A tyrosine sat in the middle of this binding site, on a helical surface rich in leucine and isoleucine, with an arginine next to it. The target was transcription factor AP-2 from Strongyloidea, possibly a single domain of it, and the binder was a 63-residue miniprotein.

Target: MRCFPEEATQLGRDMHTLVQQHYPVRPLIDMAARKSVSHPEERRRDLLGAIRILDELNGMFNELQTPLPVRIQNNVPIHNELEVGMNHFNLITHTFGPINQSTWCNAFLNYAKMSLAMYQNRMEPNNPQVVIYLYRNLLLFLLTS

Starting binder: DDLVELVEELFRLVPKSPSSKTRSVSVKELISVAARVSGADRDEKERALRGAIRPVRKALKKS

All structures and binding effects described here were computed, not measured. Each step made one substitution in the baseline, meaning the best design up to that point.

## Step 1: Position 14

Following V to P at position 14, the predicted complex was far less stable. This loop valine had rested against target I132, and the variant had no reliable binding pose. Proline restricts the backbone and may have distorted the loop.

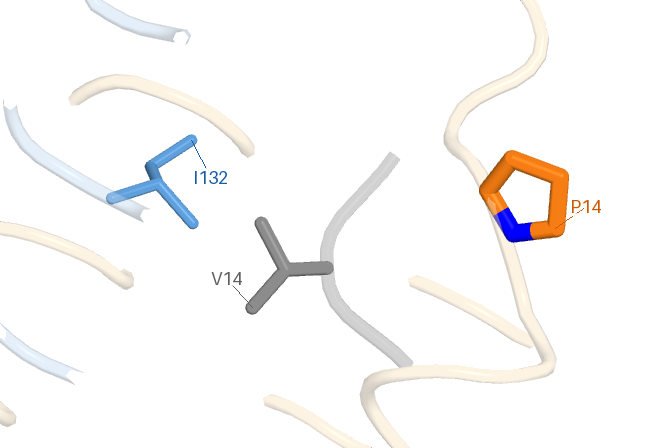
V to P at position 14 near target I132, overlaid on the baseline pose, with the old side chain gray, the new one orange and target residues blue. Only one of the repeated predictions is pictured each time, with dashes for its possible hydrogen bonds; some don't hold up in repeat predictions, and the text doesn't count them.

## Step 2: Position 33

When V to S at position 33 was introduced, predicted binding was greatly weakened. The valine, in helix 2, had packed against target L139. Small, polar serine probably covered that leucine poorly, and no clear pose emerged.

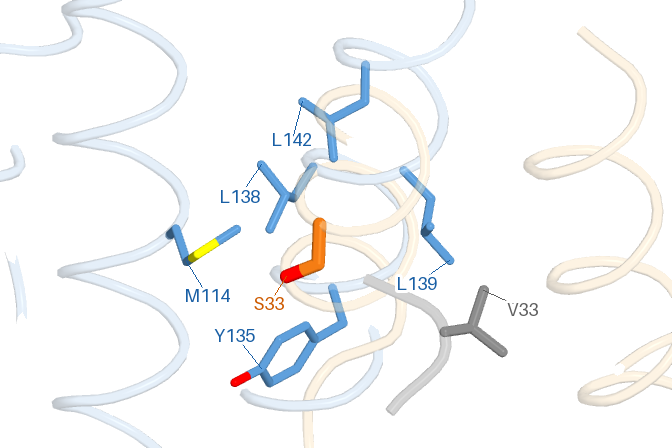
V to S at position 33, overlaid on the baseline pose near target Y135, L138 and L139.

## Step 3: Position 11

With F to N at position 11, computed affinity fell sharply. From helix 1, the ring had lain against target I132 and R136. Asparagine offers much less nonpolar surface, which may explain why the binder could not be placed with confidence.

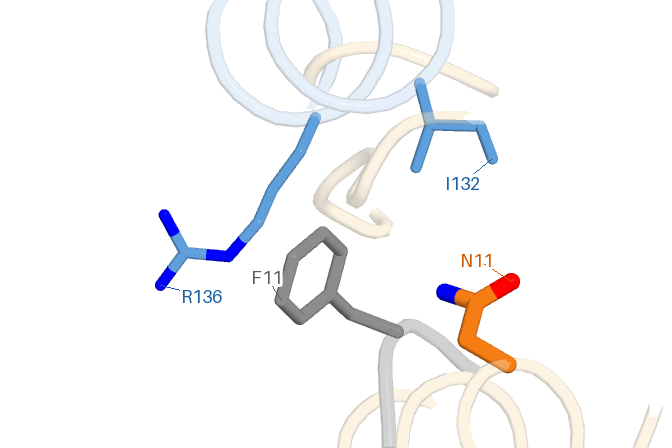
F to N at position 11, overlaid on the baseline pose near target I132 and R136.

## Step 4: Position 31

If I to R at position 31 was made, the binder was expected to bind far worse. This helix 2 isoleucine had leaned on target Y135. A long, charged side chain presumably fitted that contact badly, and the pose became uncertain.

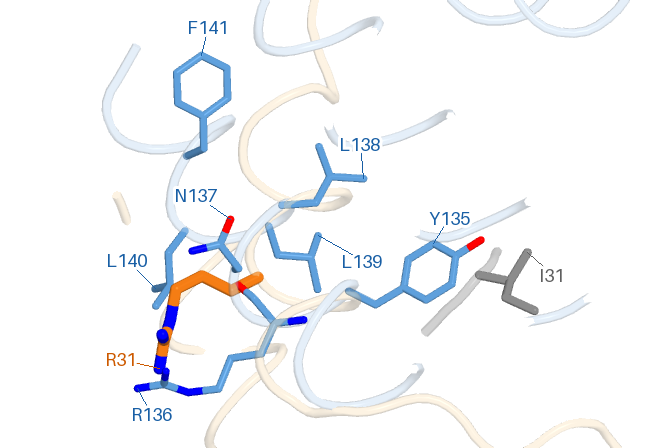
I to R at position 31, overlaid on the baseline pose beside the target stretch from Y135 to F141.

## Step 5: Position 8

E to R at position 8 gave a much poorer predicted binder. The glutamate, in helix 1, had formed a salt bridge with target R136. Reversing its charge likely turned attraction into repulsion, and no dependable pose remained.

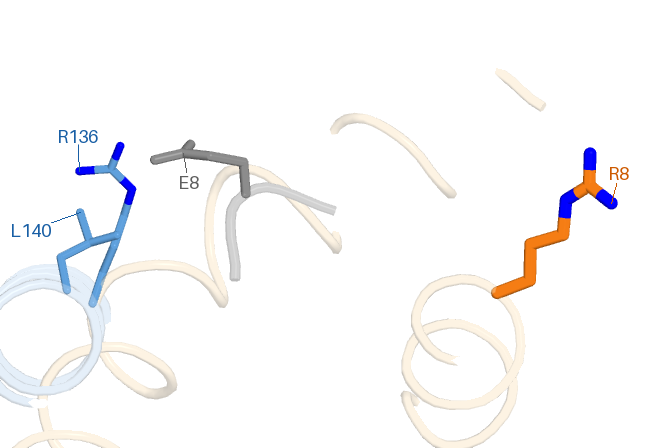
E to R at position 8, overlaid on the baseline pose near target R136 and L140.

## Step 6: Position 7

In the variant with V to A at position 7, modelled recognition of the target was far better, and this became the baseline. The helix 1 valine had packed against target L139, L140 and L143, which alanine only grazed. Binder F11 left I132 and now lay against R136, L139 and L140. The smaller residue may have made room for that ring, and alanine also favors helices.

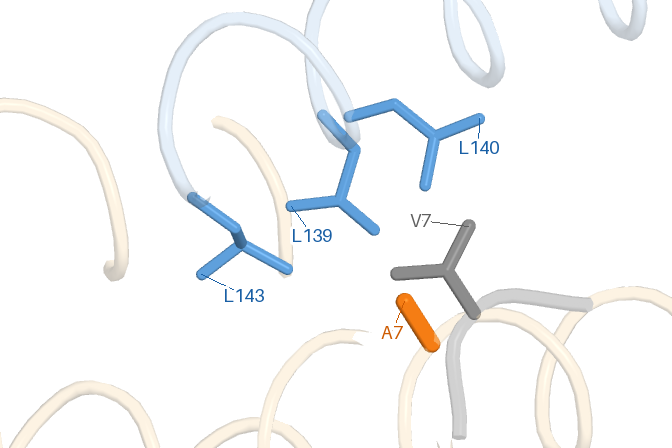
V to A at position 7, with target L139, L140 and L143.

## Step 7: Position 8

Following E to R at position 8, now alongside A7, the computed complex was far less stable. The salt bridge to target R136 was forfeited and the pose was unresolved. As in step 5, two facing positive charges were the likely cause.

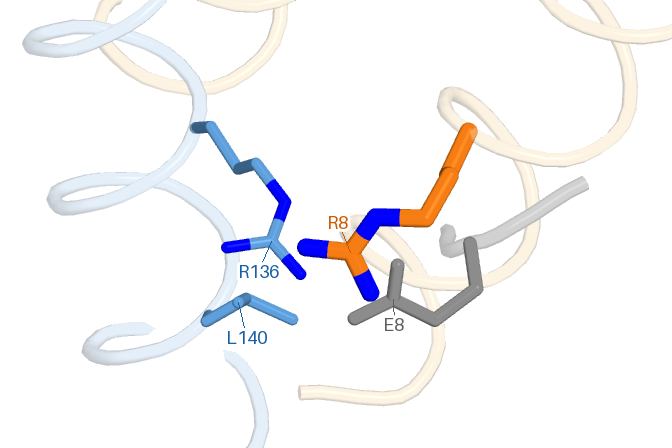
E to R at position 8, overlaid on the A7 baseline pose near target R136 and L140.

## Step 8: Position 11

When F to V at position 11 was introduced, modelled binding was much weaker, with no trustworthy pose. The ring had spanned target R136, L139 and L140. Valine is nonpolar but short, so together with step 3 this suggested that the position needed bulk.

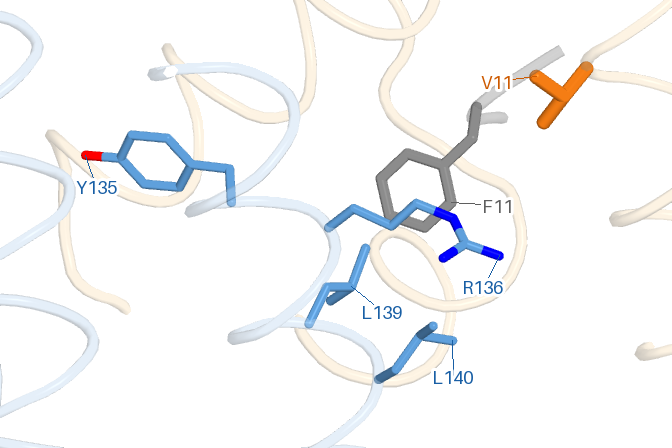
F to V at position 11, overlaid on the baseline pose near target R136, L139 and L140.

## Step 9: Position 34

With A to V at position 34, predicted affinity increased, and the substitution was carried forward with A7. From helix 2, alanine had reached only target Y135, whereas valine also met L138 and L139. Its extra methyl groups apparently filled a nonpolar hollow, outweighing the loss of contact between binder V14 and target I132.

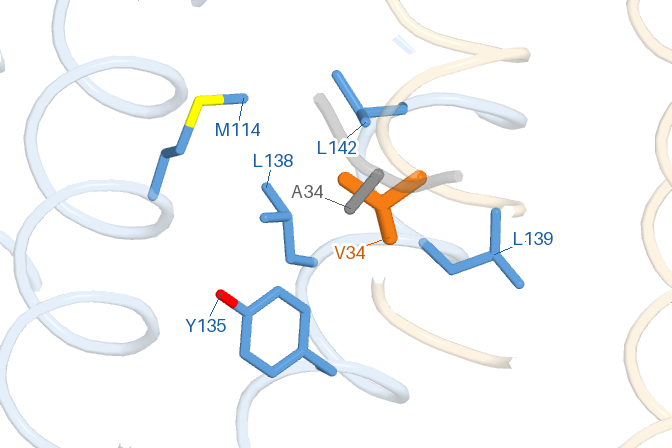
A to V at position 34, with target Y135, L138 and L139.

## Step 10: Position 41

If D to E at position 41 was made, the binder was expected to bind about equally well, so the baseline stood. Both acidic residues merely brushed target Q21 from a loop. Elsewhere, binder S17 gained a hydrogen bond to target Q129 and binder P18 met I132, without evident benefit.

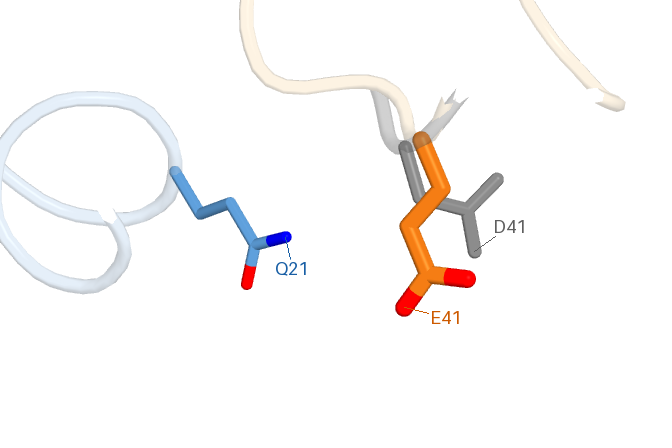
D to E at position 41, with target Q21.

## Step 11: Position 27

V to K at position 27 made a far poorer binder in the prediction. This helix 2 valine had sat against target V131 and I132. Lysine probably brought charge onto a greasy patch, and no convincing pose was found.

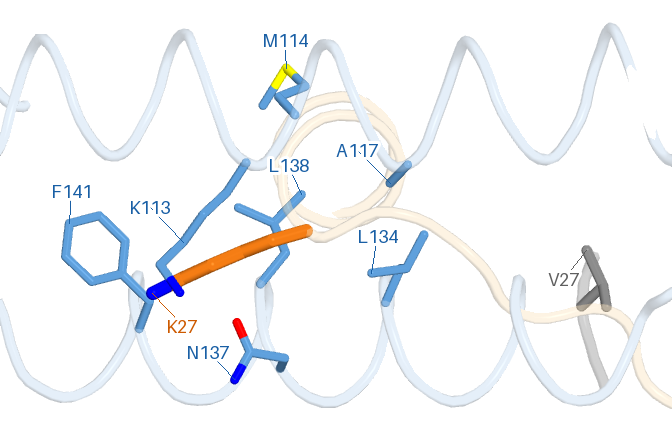
V to K at position 27, overlaid on the baseline pose with target residues including M114, L134 and L138.

## Step 12: Position 34

In the variant with V to Y at position 34, predicted recognition was far poorer. Tyrosine hydrogen-bonded to target N110 and packed against M114, L138 and L142, but gave up Y135 and L139. Binder E8, F11 and V14 gained contacts, while F11 lost target L140, V33 lost L139, and K45 lost its hydrogen bond to the L142 backbone. The ring seemed too large for the hollow, shifting the whole interface.

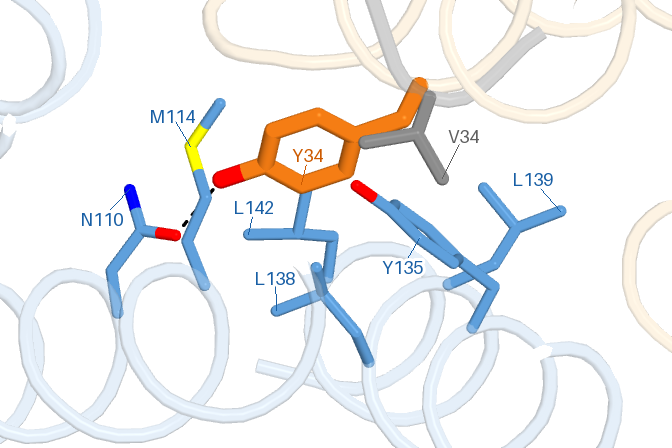
V to Y at position 34, with target N110, M114, L138 and L142.

## Step 13: Position 34

Following V to E at position 34, the modelled complex was much less stable and its pose doubtful. Valine had nestled among target Y135, L138 and L139. Burying a carboxylate there would cost its bonds to water, probably with little in return.

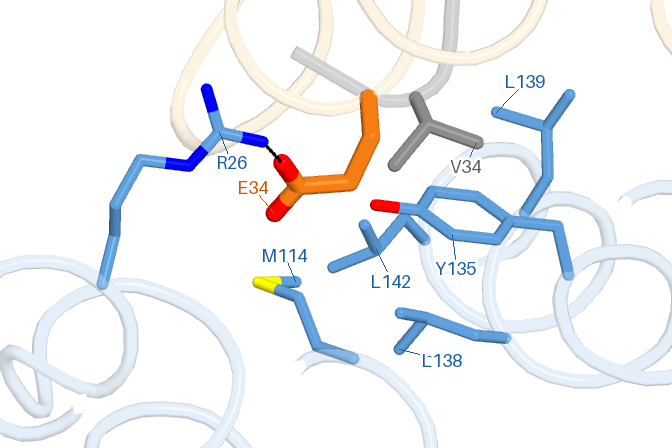
V to E at position 34, with target Y135, L138 and L139.

## Step 14: Position 3

When L to M at position 3 was introduced, predicted binding dropped steeply, leaving no settled pose. The leucine, early in helix 1, had packed against target L143. Methionine is also nonpolar, and the contacts did not explain so large an effect.

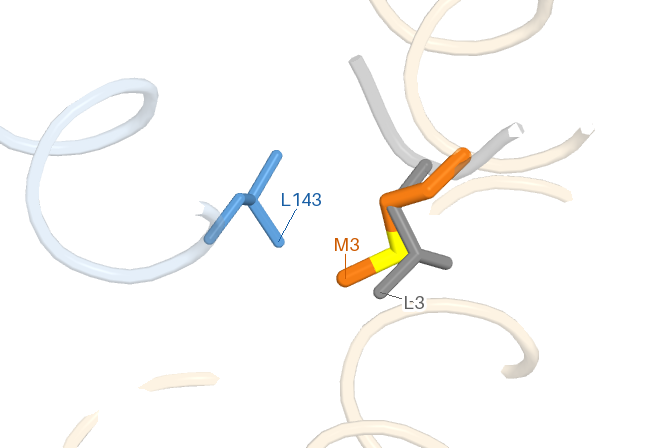
L to M at position 3, overlaid on the baseline pose near target L143.

## Step 15: Position 4

With V to H at position 4, computed affinity roughly matched the baseline, which was retained. The helix 1 valine had only skimmed target L140 and T144, and histidine made no lasting contact. Binder L3 lost target L143, while binder V14 and K16 gained contacts with R136, and P18 with I132. These shifts may have offset one another.

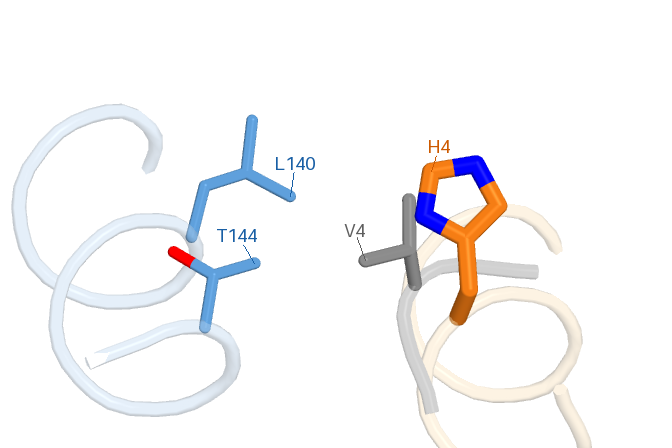
V to H at position 4, with target L140 and T144.

## Step 16: Position 41

If D to V at position 41 was made, the binder was expected to bind far worse, and it could not be reliably placed. The aspartate's faint contact with target Q21 did not account for this. Since glutamate was tolerated, the loop itself may have needed an acidic or polar residue.

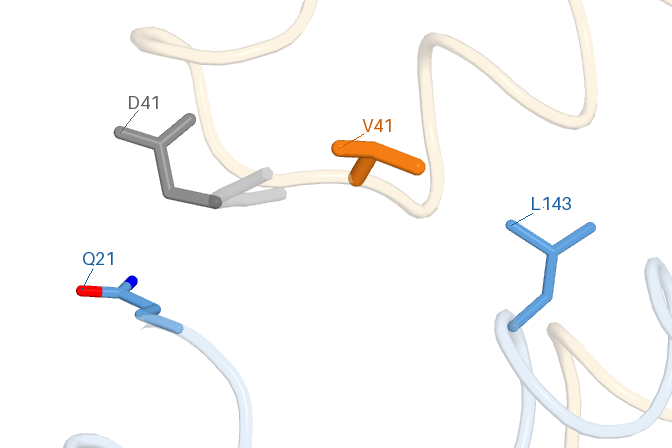
D to V at position 41, overlaid on the baseline pose near target Q21 and L143.

## Step 17: Position 33

V to D at position 33 yielded a much poorer predicted binder, without a clear pose. Like serine in step 2, aspartate replaced a nonpolar partner for target L139 with a polar one, suggesting that this contact needed to stay hydrophobic.

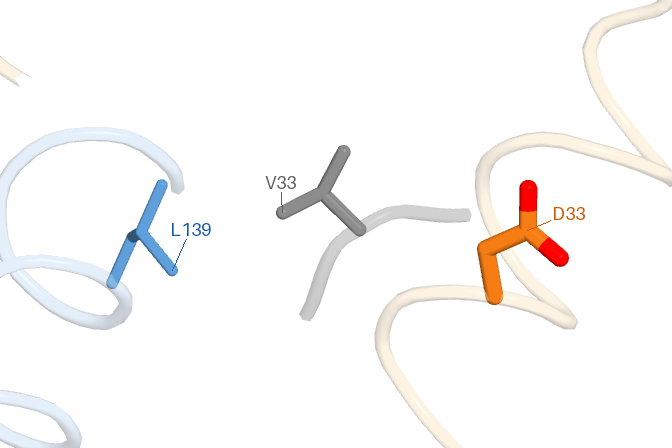
V to D at position 33, overlaid on the baseline pose near target L139.

## Step 18: Position 37

In the variant with V to P at position 37, computed recognition was far poorer and the pose uncertain. The valine had packed against target L139, L142 and L143. Proline lacks a backbone amide hydrogen and probably disrupted the end of helix 2.

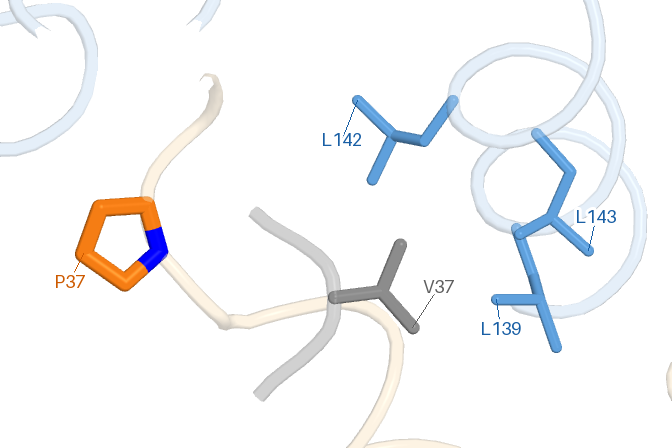
V to P at position 37, overlaid on the baseline pose near target L139, L142 and L143.

## What the target wanted

The best design combined V to A at position 7 with A to V at position 34. It had a confidently modelled interface and was predicted to bind far better than the starting design.

Final binder: DDLVELAEELFRLVPKSPSSKTRSVSVKELISVVARVSGADRDEKERALRGAIRPVRKALKKS

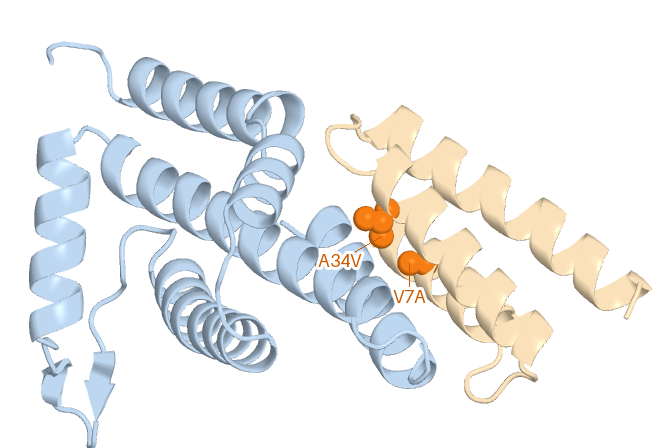
The final complex, with the target pale blue, the binder pale orange and the substituted side chains at positions 7 and 34 as orange spheres.

The predictions favored a close-fitting nonpolar face over the target surface from V131 to L143. Binder helix 2 supplied most of it through V27, L30, I31, V33, V34 and V37, with a medium-sized branched residue best among those tried at 34. Helix 1 did best with leucine at 3, a small residue at 7 and a large aromatic ring at 11. In helix 3, K45 and L49 covered target L143, and K45 also hydrogen-bonded to the L142 backbone, although neither was varied. At the edges, position 4 accepted histidine and position 41 either acidic residue.

The predictions disfavored the charged or polar replacements tried at 11, 27, 31, 33 and 34, and a positive charge at 8, facing target R136. They also argued against tyrosine at 34, valine at 11 or 41, methionine at 3, and proline at 14 or 37.